Sequence changes in a minibinder against an MmcQ/YjbR family protein

The target is an MmcQ/YjbR family DNA-binding protein from Actinomycetota; the sequence used may be one domain of it. The binder is a 67-residue minibinder. Both the structures and the binding effects described here are computed predictions; none is an experimental measurement.

Target sequence: MRARELRALCLEFNAAVEEFPFGPETSVFKVLGKMFALSALDGTPLTVNLKCDPDDAIRLREEHPAIAPGYHMNKRHWNTVTVGELPDRMVRELVEDSYDLVVAGLPRAERLRLDRG

Starting binder sequence: QSDEAFEQALELLAEEVEEMAEDLTEEEVDEEFEEFMELFRPTYNAEQIAEAEELYQRLKRAYFGRQ

Computed backbone of the complex, before any changes:
Amino acid sequence: MRARELRALCLEFNAAVEEFPFGPETSVFKVLGKMFALSALDGTPLTVNLKCDPDDAIRLREEHPAIAPGYHMNKRHWNTVTVGELPDRMVRELVEDSYDLVVAGLPRAERLRLDRG
Amino acid sequence: QSDEAFEQALELLAEEVEEMAEDLTEEEVDEEFEEFMELFRPTYNAEQIAEAEELYQRLKRAYFGRQ
């Protein structure tokens, strides 16, 4: 999966937006004000920081060299994924899981806004 | 542009400190924060970095408090 495809994937989710709080080289993808993905899309290798269930994060890191403790992020809840070293389907599942975890943590009123849309 | 981006960056900082404080000791939060600030340093000037660090200290006091 290349950077353009990763960006498109992140933006396919309901209410997903892209912001640049750390300059144009670092994309932050948010749903209703909460980050679910961070990537320096021009980076080599291409990586993305994704939220993950703490138990799944430990298991994934043990099983996949491409998955490491989140860089710049709370390492209990975030992984850094080297995108080119995993099947595209697995990257899509990890991004979706991150989005779903962030949505699940939103206040009830915000979650209801997403269900309507 | 830099004002809006800086406000977004401070929002992320506040969110990360809140998440970290739920799971980590104060010492561990300090270590994670130093790494988090690597995102700020290339983008923001010394006054903005000092403001971010001051916000961090205020949030840390709120979450860990004095005993």

The site on the target combines an apolar patch (Pro21, Phe22, Val28, Met35) with a basic, polar surface (Lys30, Lys34, Lys51, and the loop from Tyr71 to His77, which includes Lys75 and Arg76). The binder covers it with two helices. In helix 1, Ala9 and Leu12 face the apolar patch, while Glu11, Glu15, Glu16 and Glu19 lie along the basic and polar side. In helix 2, Glu32, Glu35 and Glu38 approach the Tyr71–Lys75 loop, and Leu39, Phe40 and Thr43 contact Phe22. Each mutant below is compared with the baseline, the best design so far, which at first is the starting design.

The first mutant carries A9K and E38G, and its predicted affinity is decreased relative to the baseline, by a large margin. In the baseline, binder Ala9 sits against target Phe22, and binder Glu38 hydrogen-bonds to target Tyr71 and His72. The mutant's interface is not predicted confidently enough to assign new contacts. A long, charged lysine probably suits the apolar surface of Phe22 poorly, but the two mutations are not separated. The baseline stands.

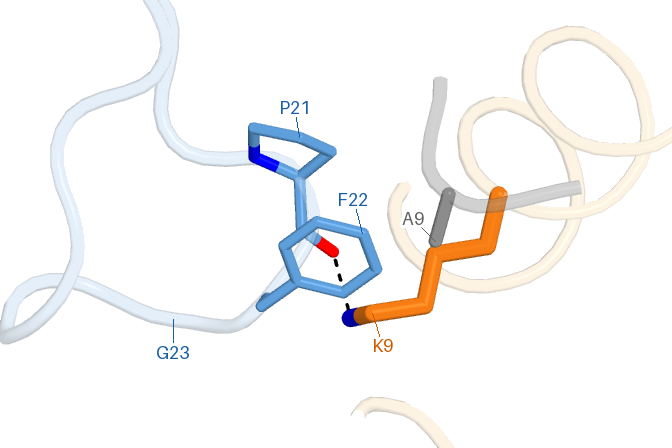
Close-up of A9K, with the old side chain in gray, the new one in orange and target residues Pro21, Phe22 and Gly23 in blue. Here and below, any dashes link polar atoms that lie close in one sampled model; some don't hold up in repeat predictions, and the text doesn't count them.

For L24S against the target, the prediction is no clear effect. Binder Leu24, in the loop between the helices, makes only slight contact with target Asn74; Ser24 hydrogen-bonds to Arg76 instead. Binder Glu16 gains a hydrogen bond to the backbone of Asn74, while binder Asp23 loses its packing against His77. These small gains and losses may offset one another. The baseline is unchanged.

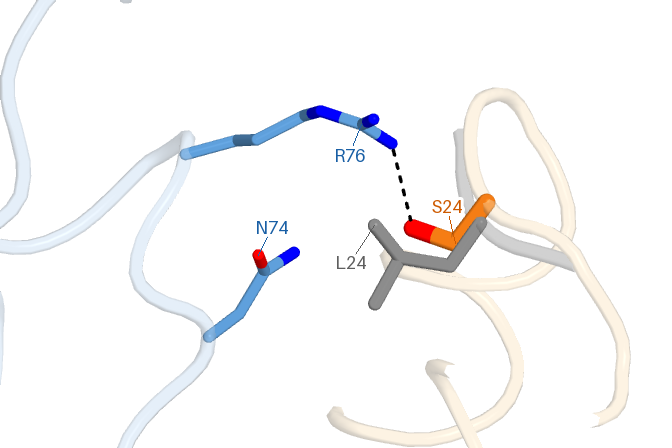
Close-up of L24S with target residues Asn74 and Arg76.

With E11D and L12V introduced together, the predicted affinity of the binder for the target increases. Asp11 gives up the salt bridge that Glu11 makes with target Lys30, keeping only marginal contact. Val12 touches Phe22 and Met35 but no longer Pro21, Val28 or Lys30. Binder Ala9 and Tyr44 now pack against Pro21, and Glu16 hydrogen-bonds to the backbone of Asn74. Perhaps the smaller Val12 lets its neighbors settle closer, though the pair cannot be divided. This mutant becomes the baseline.

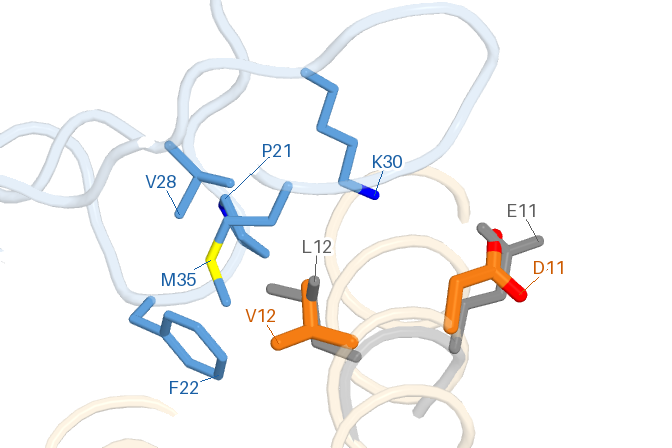
Close-up of L12V and E11D with target residues Pro21, Phe22, Val28, Lys30 and Met35.

The mutant with Q8I and L39Y has a predicted affinity about matched to the baseline. Ile8 adds Pro21 to the contact that Gln8 has with target Glu19. Tyr39 keeps Leu39's contacts with Phe22 and His72, and adds Leu38, Met73 and hydrogen bonds to Asn49 and the backbone of Tyr71. Meanwhile, binder Glu16 loses its hydrogen bond to the backbone of Asn74, and Glu19 its bond to Asn74. The new contacts may only repay those losses. The baseline stays.

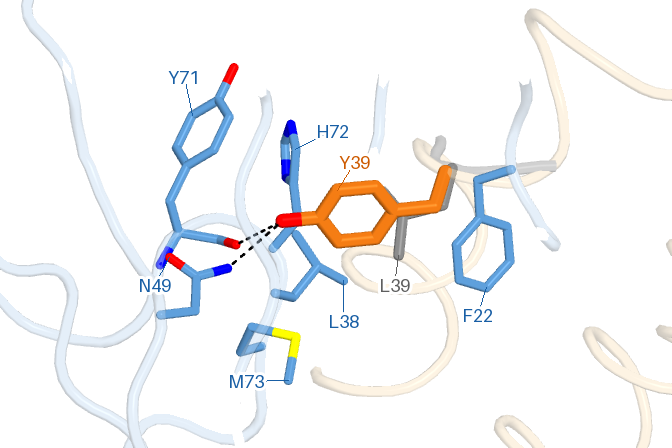
Close-up of L39Y with target residues Phe22, Leu38, Asn49, Tyr71, His72 and Met73.

M20Q and E35V, combined, are predicted to be unfavorable for binding the target. Gln20 still packs against target Asn74, as Met20 does. Val35 still touches Tyr71 and His72 but loses Glu35's salt bridge with Lys75 and its hydrogen bond to the backbone of His72. An apolar side chain cannot replace those polar contacts, which is a likely reason, although M20Q may contribute. The baseline is retained.

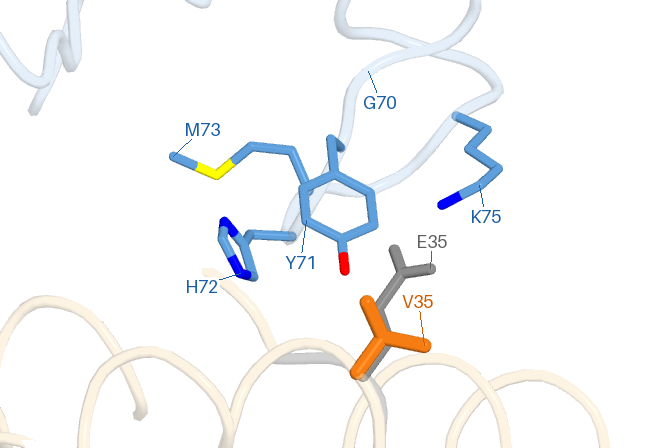
Close-up of E35V with target residues Gly70, Tyr71, His72, Met73 and Lys75.

Following E38P, the predicted affinity of the binder for the target decreases. Pro38 still touches target His72 but loses the hydrogen bonds of Glu38 to Tyr71 and His72. Binder Glu35 also loses its packing there and its side-chain bond to the backbone of His72, although its own backbone now bonds to His72. Proline's side chain has no polar group to replace the carboxylate, which probably matters here. The baseline does not change.

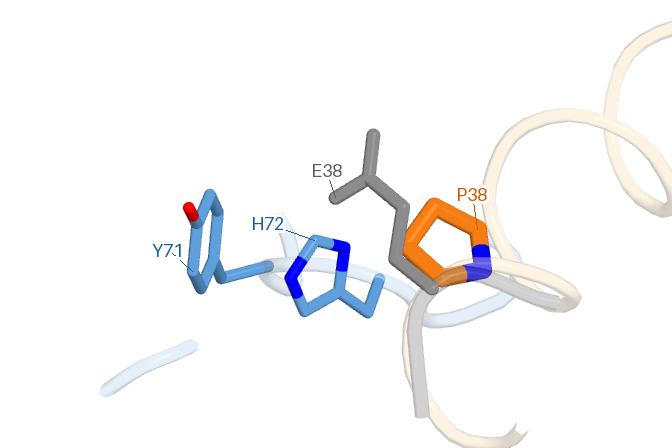
Close-up of E38P with target residues Tyr71 and His72.

For the mutant with M20Q and E32D, predicted affinity is decreased relative to the baseline. Gln20 again keeps its contact with target Asn74. Glu32 lies loosely near Met73, Asn74 and Lys75, whereas Asp32 stays near Lys75 alone. Binder Glu38 also loses its packing against His72. The shorter aspartate may simply reach less of the loop, but the effect cannot be assigned to either mutation. The baseline holds.

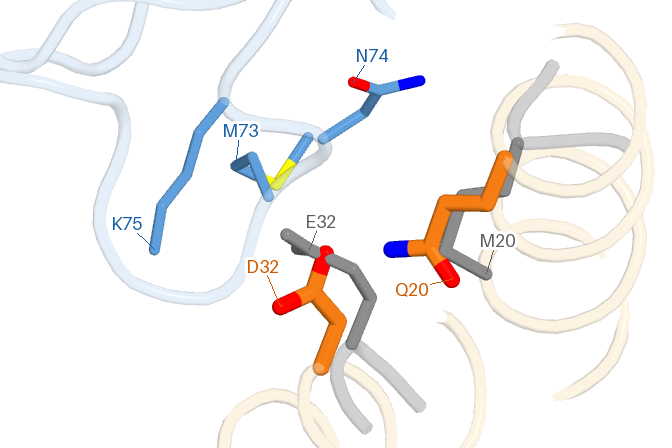
Close-up of E32D and M20Q with target residues Met73, Asn74 and Lys75.

E15I with F36L is predicted to have roughly no effect on binding the target. Ile15 still packs against target Lys34 but loses Glu15's hydrogen bond to the backbone of Met35. Leu36, like Phe36, has only slight contacts. Binder Glu16 shifts from Met73 and Asn74 toward Met35 and Trp78. An acid at position 15 therefore appears dispensable in this pairing. The baseline remains as it was.

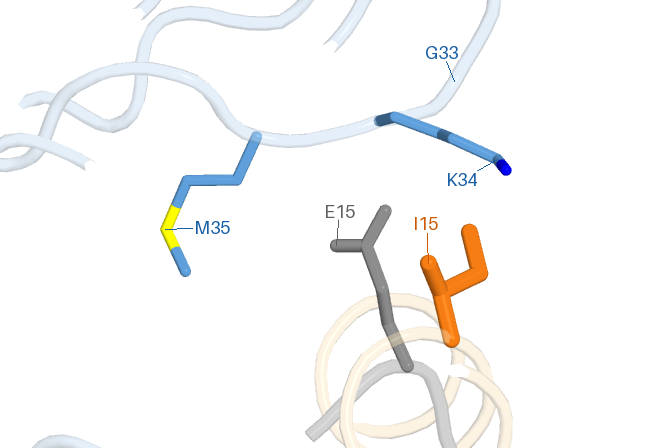
Close-up of E15I with target residues Gly33, Lys34 and Met35.

Following E16Q, the binder's predicted affinity for the target increases. Gln16 keeps both contacts of Glu16: packing against target Met73 and a hydrogen bond to the backbone of Asn74. Nearby, binder Glu32 gains a hydrogen bond to Asn74 as Glu19 loses one. The contacts do not clearly explain the gain; they suggest only that this position needs polarity rather than negative charge. This mutant is the new baseline.

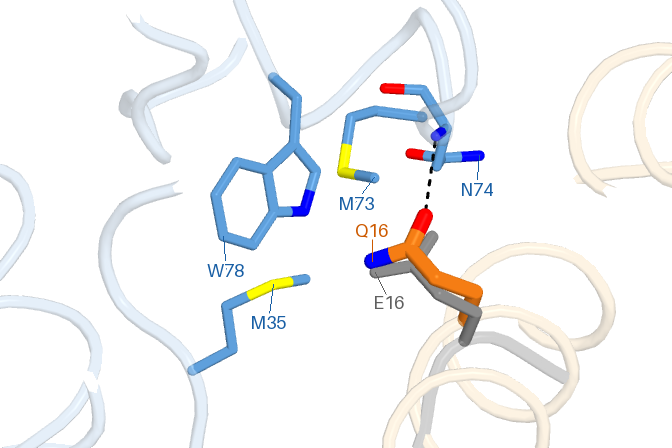
Close-up of E16Q with target residues Met35, Met73, Asn74 and Trp78.

A5K and V12L together give a predicted affinity far decreased relative to the baseline. Lys5 lies near target Phe20, Pro21 and Gly23, where Ala5 has only light contact. Leu12 regains Val28 and Lys30 while keeping Phe22 and Met35. Even so, binder Gln1 loses its hydrogen bond to the backbone of Phe20, and Ala9 its contact with Pro21. The bulk and charge of Lys5 may disturb this edge, but V12L is not excluded. The baseline stands.

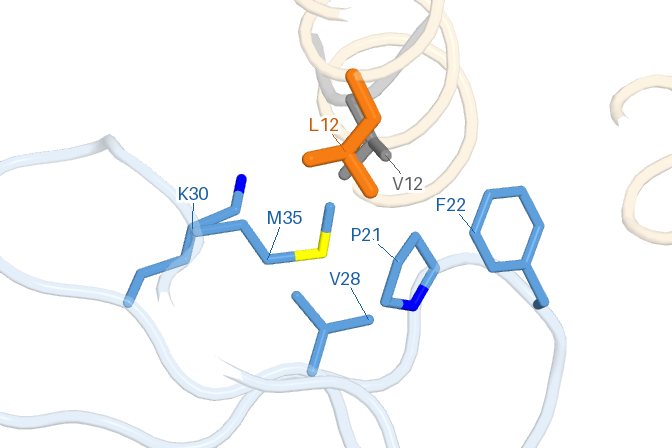
Close-up of V12L with target residues Pro21, Phe22, Val28, Lys30 and Met35.

The combination of V12I and D23S is predicted to be about neutral for the target. Ile12 adds Val28 and Lys30 to the Phe22 and Met35 contacts of Val12. Ser23 loses Asp23's salt bridge with target Arg76, as expected for an uncharged side chain. Binder Glu15 gains a salt bridge with Lys34, while Ala9 and Tyr44 lose Pro21. Gains and losses may balance. The baseline is kept.

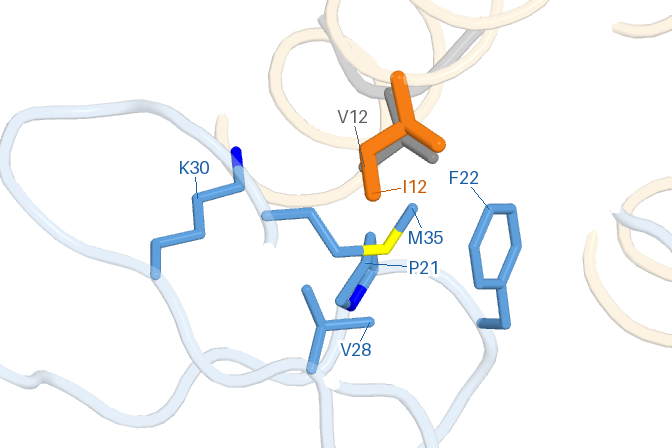
Close-up of V12I with target residues Pro21, Phe22, Val28, Lys30 and Met35.

With Q1M and D23E, the predicted affinity of the binder for the target decreases. Met1 packs against target Gly23 but loses the hydrogen bond from Gln1 to the backbone of Phe20, which an apolar side chain cannot make. Glu23 retains Asp23's packing and salt bridge with Arg76. Binder Glu32 loses its hydrogen bond to Asn74. The lost Gln1 bond is a plausible cause, not an isolated one. The baseline carries on.

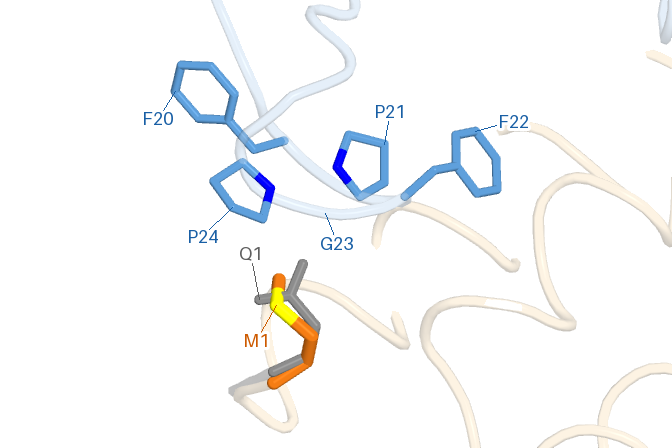
Close-up of Q1M with target residues Phe20, Pro21, Phe22, Gly23 and Pro24.

E19N and D23E in one mutant leave predicted affinity decreased relative to the baseline. Asn19 keeps the hydrogen bond to target Trp78 and packs against Asn74 and His77, but the salt bridge between Glu19 and Lys51 disappears. Glu23 again preserves the contacts with Arg76. Loss of charge pairing at position 19 probably contributes. The baseline is not replaced.

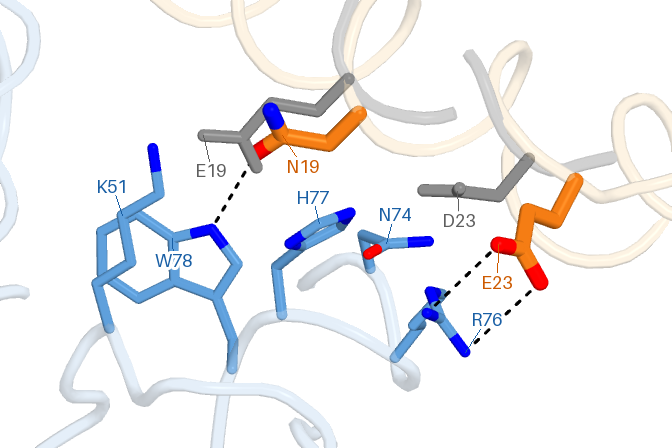
Close-up of E19N and D23E with target residues Lys51, Asn74, Arg76, His77 and Trp78.

E15Q and E35D, made together, are predicted to be favorable for the target. Gln15 keeps Glu15's packing against target Lys34 and its bond to the backbone of Met35, and adds packing against Met35. Asp35 loses packing against Tyr71 and His72 but retains the salt bridge with Lys75 and the bond to the backbone of His72; its side chain and backbone also bond to His72 itself. Binder Glu18 gains a salt bridge with Lys34. The richer polar contacts may help, with credit shared. This mutant becomes the baseline.

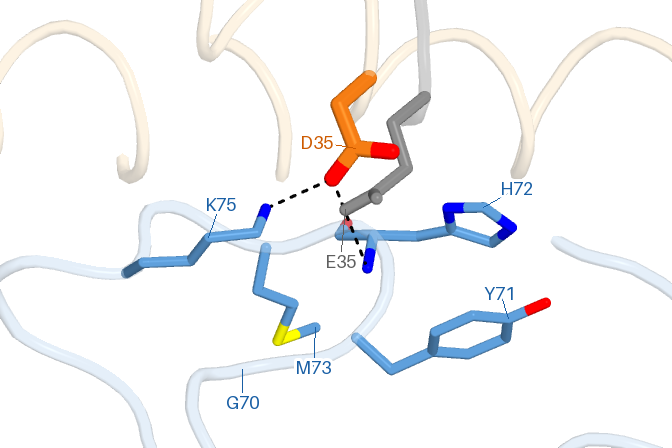
Close-up of E35D with target residues Gly70, Tyr71, His72, Met73 and Lys75.

After E38K and L39F, the binder's predicted affinity for the target decreases. Lys38 still packs against target His72, as Glu38 does, and Phe39 adds Leu38 to Leu39's contacts with Phe22 and His72. Binder Glu32 loses its hydrogen bond to the backbone of Lys75. Reversing the charge at position 38 probably suits this basic surface poorly, though L39F is also present. The baseline persists.

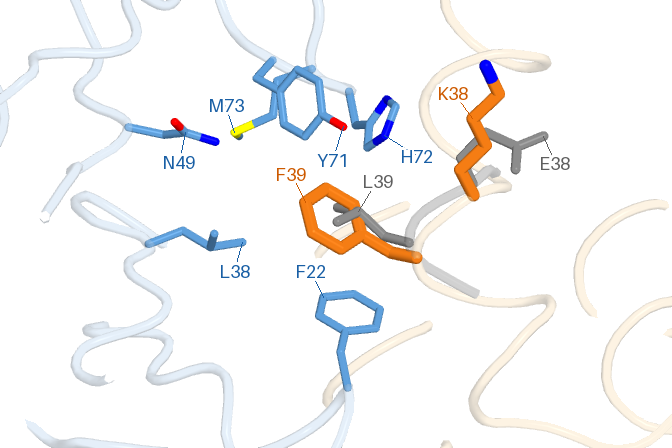
Close-up of L39F and E38K with target residues Phe22, Leu38, Asn49, Tyr71, His72 and Met73.

A9V alone leaves the predicted affinity greatly decreased relative to the baseline. Val9 touches target Pro21 as well as Phe22, and binder Gln8 and Phe36 also gain contacts. However, binder Thr43 loses both its packing against Phe22 and its hydrogen bond to that residue's backbone, and Glu38 loses His72. The extra bulk at position 9 may push helix 2 out of place. The baseline stays in force.

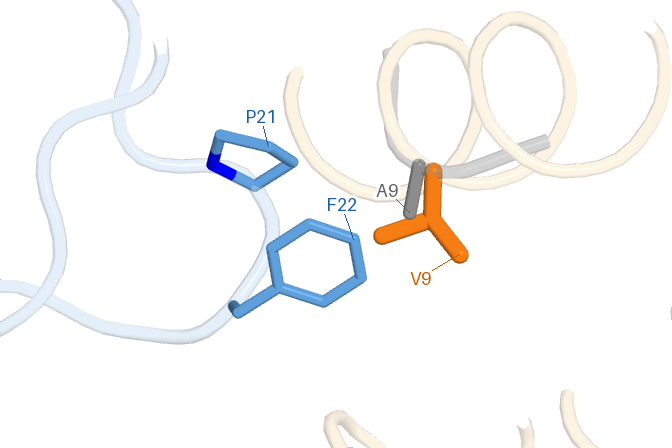
Close-up of A9V with target residues Pro21 and Phe22.

M20A paired with L39F is predicted to be unfavorable for the target. Ala20 barely reaches target Asn74, against which Met20 packs. Phe39 adds Leu38 and Met73 to the contacts of Leu39. Elsewhere, binder Gln16 loses its hydrogen bond to Asn74 and Leu24 its contact with Arg76. The smaller side chain at position 20 may cost useful contact, but the pair is not resolved. The baseline is unaltered.

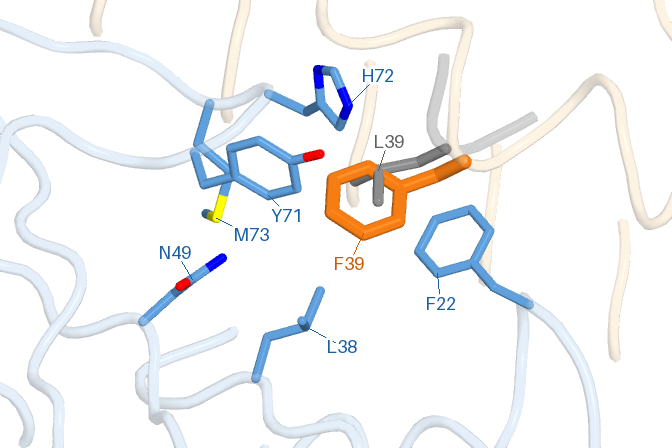
Close-up of L39F with target residues Phe22, Leu38, Asn49, Tyr71, His72 and Met73.

With L39F and T43V, the predicted affinity of the binder for the target is about maintained. Phe39 again adds Leu38 and Met73. Val43 still packs against target Phe22 but, lacking a hydroxyl, loses Thr43's hydrogen bond to the Phe22 backbone. Binder Gln16, Glu32 and Asp35 each lose a hydrogen bond as well. The added aromatic contact may compensate for these losses. The baseline remains.

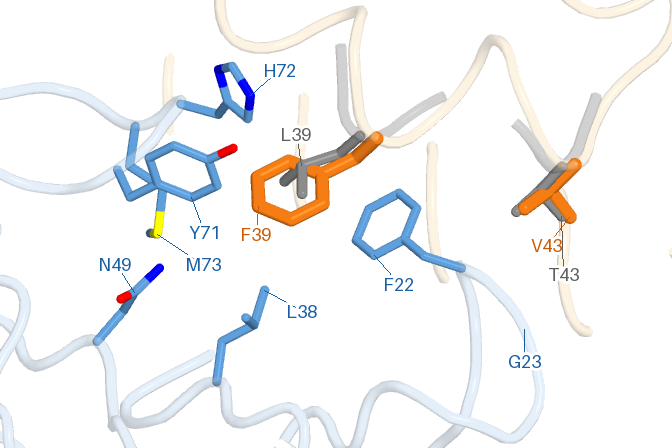
Close-up of L39F and T43V with target residues Phe22, Gly23, Leu38, Asn49, Tyr71, His72 and Met73.

The overall best design is thus the mutant that introduces E15Q and E35D, which also carries E11D, L12V and E16Q. Its predicted affinity is far higher than that of the starting design.

Final binder sequence: QSDEAFEQALDVLAQQVEEMAEDLTEEEVDEEFEDFMELFRPTYNAEQIAEAEELYQRLKRAYFGRQ

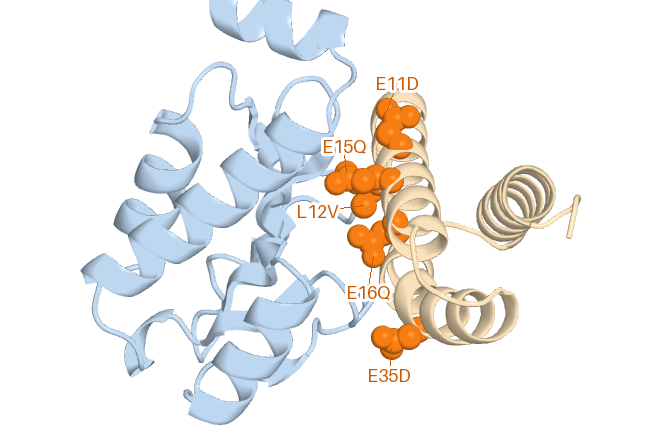
The whole final complex, with the target in pale blue, the binder in pale orange and the side chains that differ from the start as orange spheres.

Taken together, the predictions favor a binder that meets the apolar patch with compact side chains and the basic loop with well-placed acids. Position 9 should stay small: A9V alone is strongly unfavorable. Position 12 accepts valine, and isoleucine appears tolerated; leucine adds contacts without evident benefit. Leucine suffices at position 39, since aromatic replacements widen contact but never improve the prediction.

On the polar side, position 35 favors an acid that reaches Lys75 and His72, and position 19 an acid that pairs with Lys51. Glutamate is also preferred at position 32, although the evidence there, as at 19 and 35, comes from paired mutations. Position 38 is best left as glutamate: proline alone is unfavorable, and glycine and lysine fare poorly in pairs. Not every acid is needed, because glutamine is favored at position 16 and appears in a favorable pair at 15. Met20 is worth keeping, as every mutant that replaces it is predicted to be weaker, though never in isolation. At position 23, serine is tolerated in one pair, while glutamate occurs only in weaker ones. What to avoid, above all, is added bulk at position 9, and probably lysine near the apolar patch. A larger count of contacts is not by itself a sign of stronger predicted binding.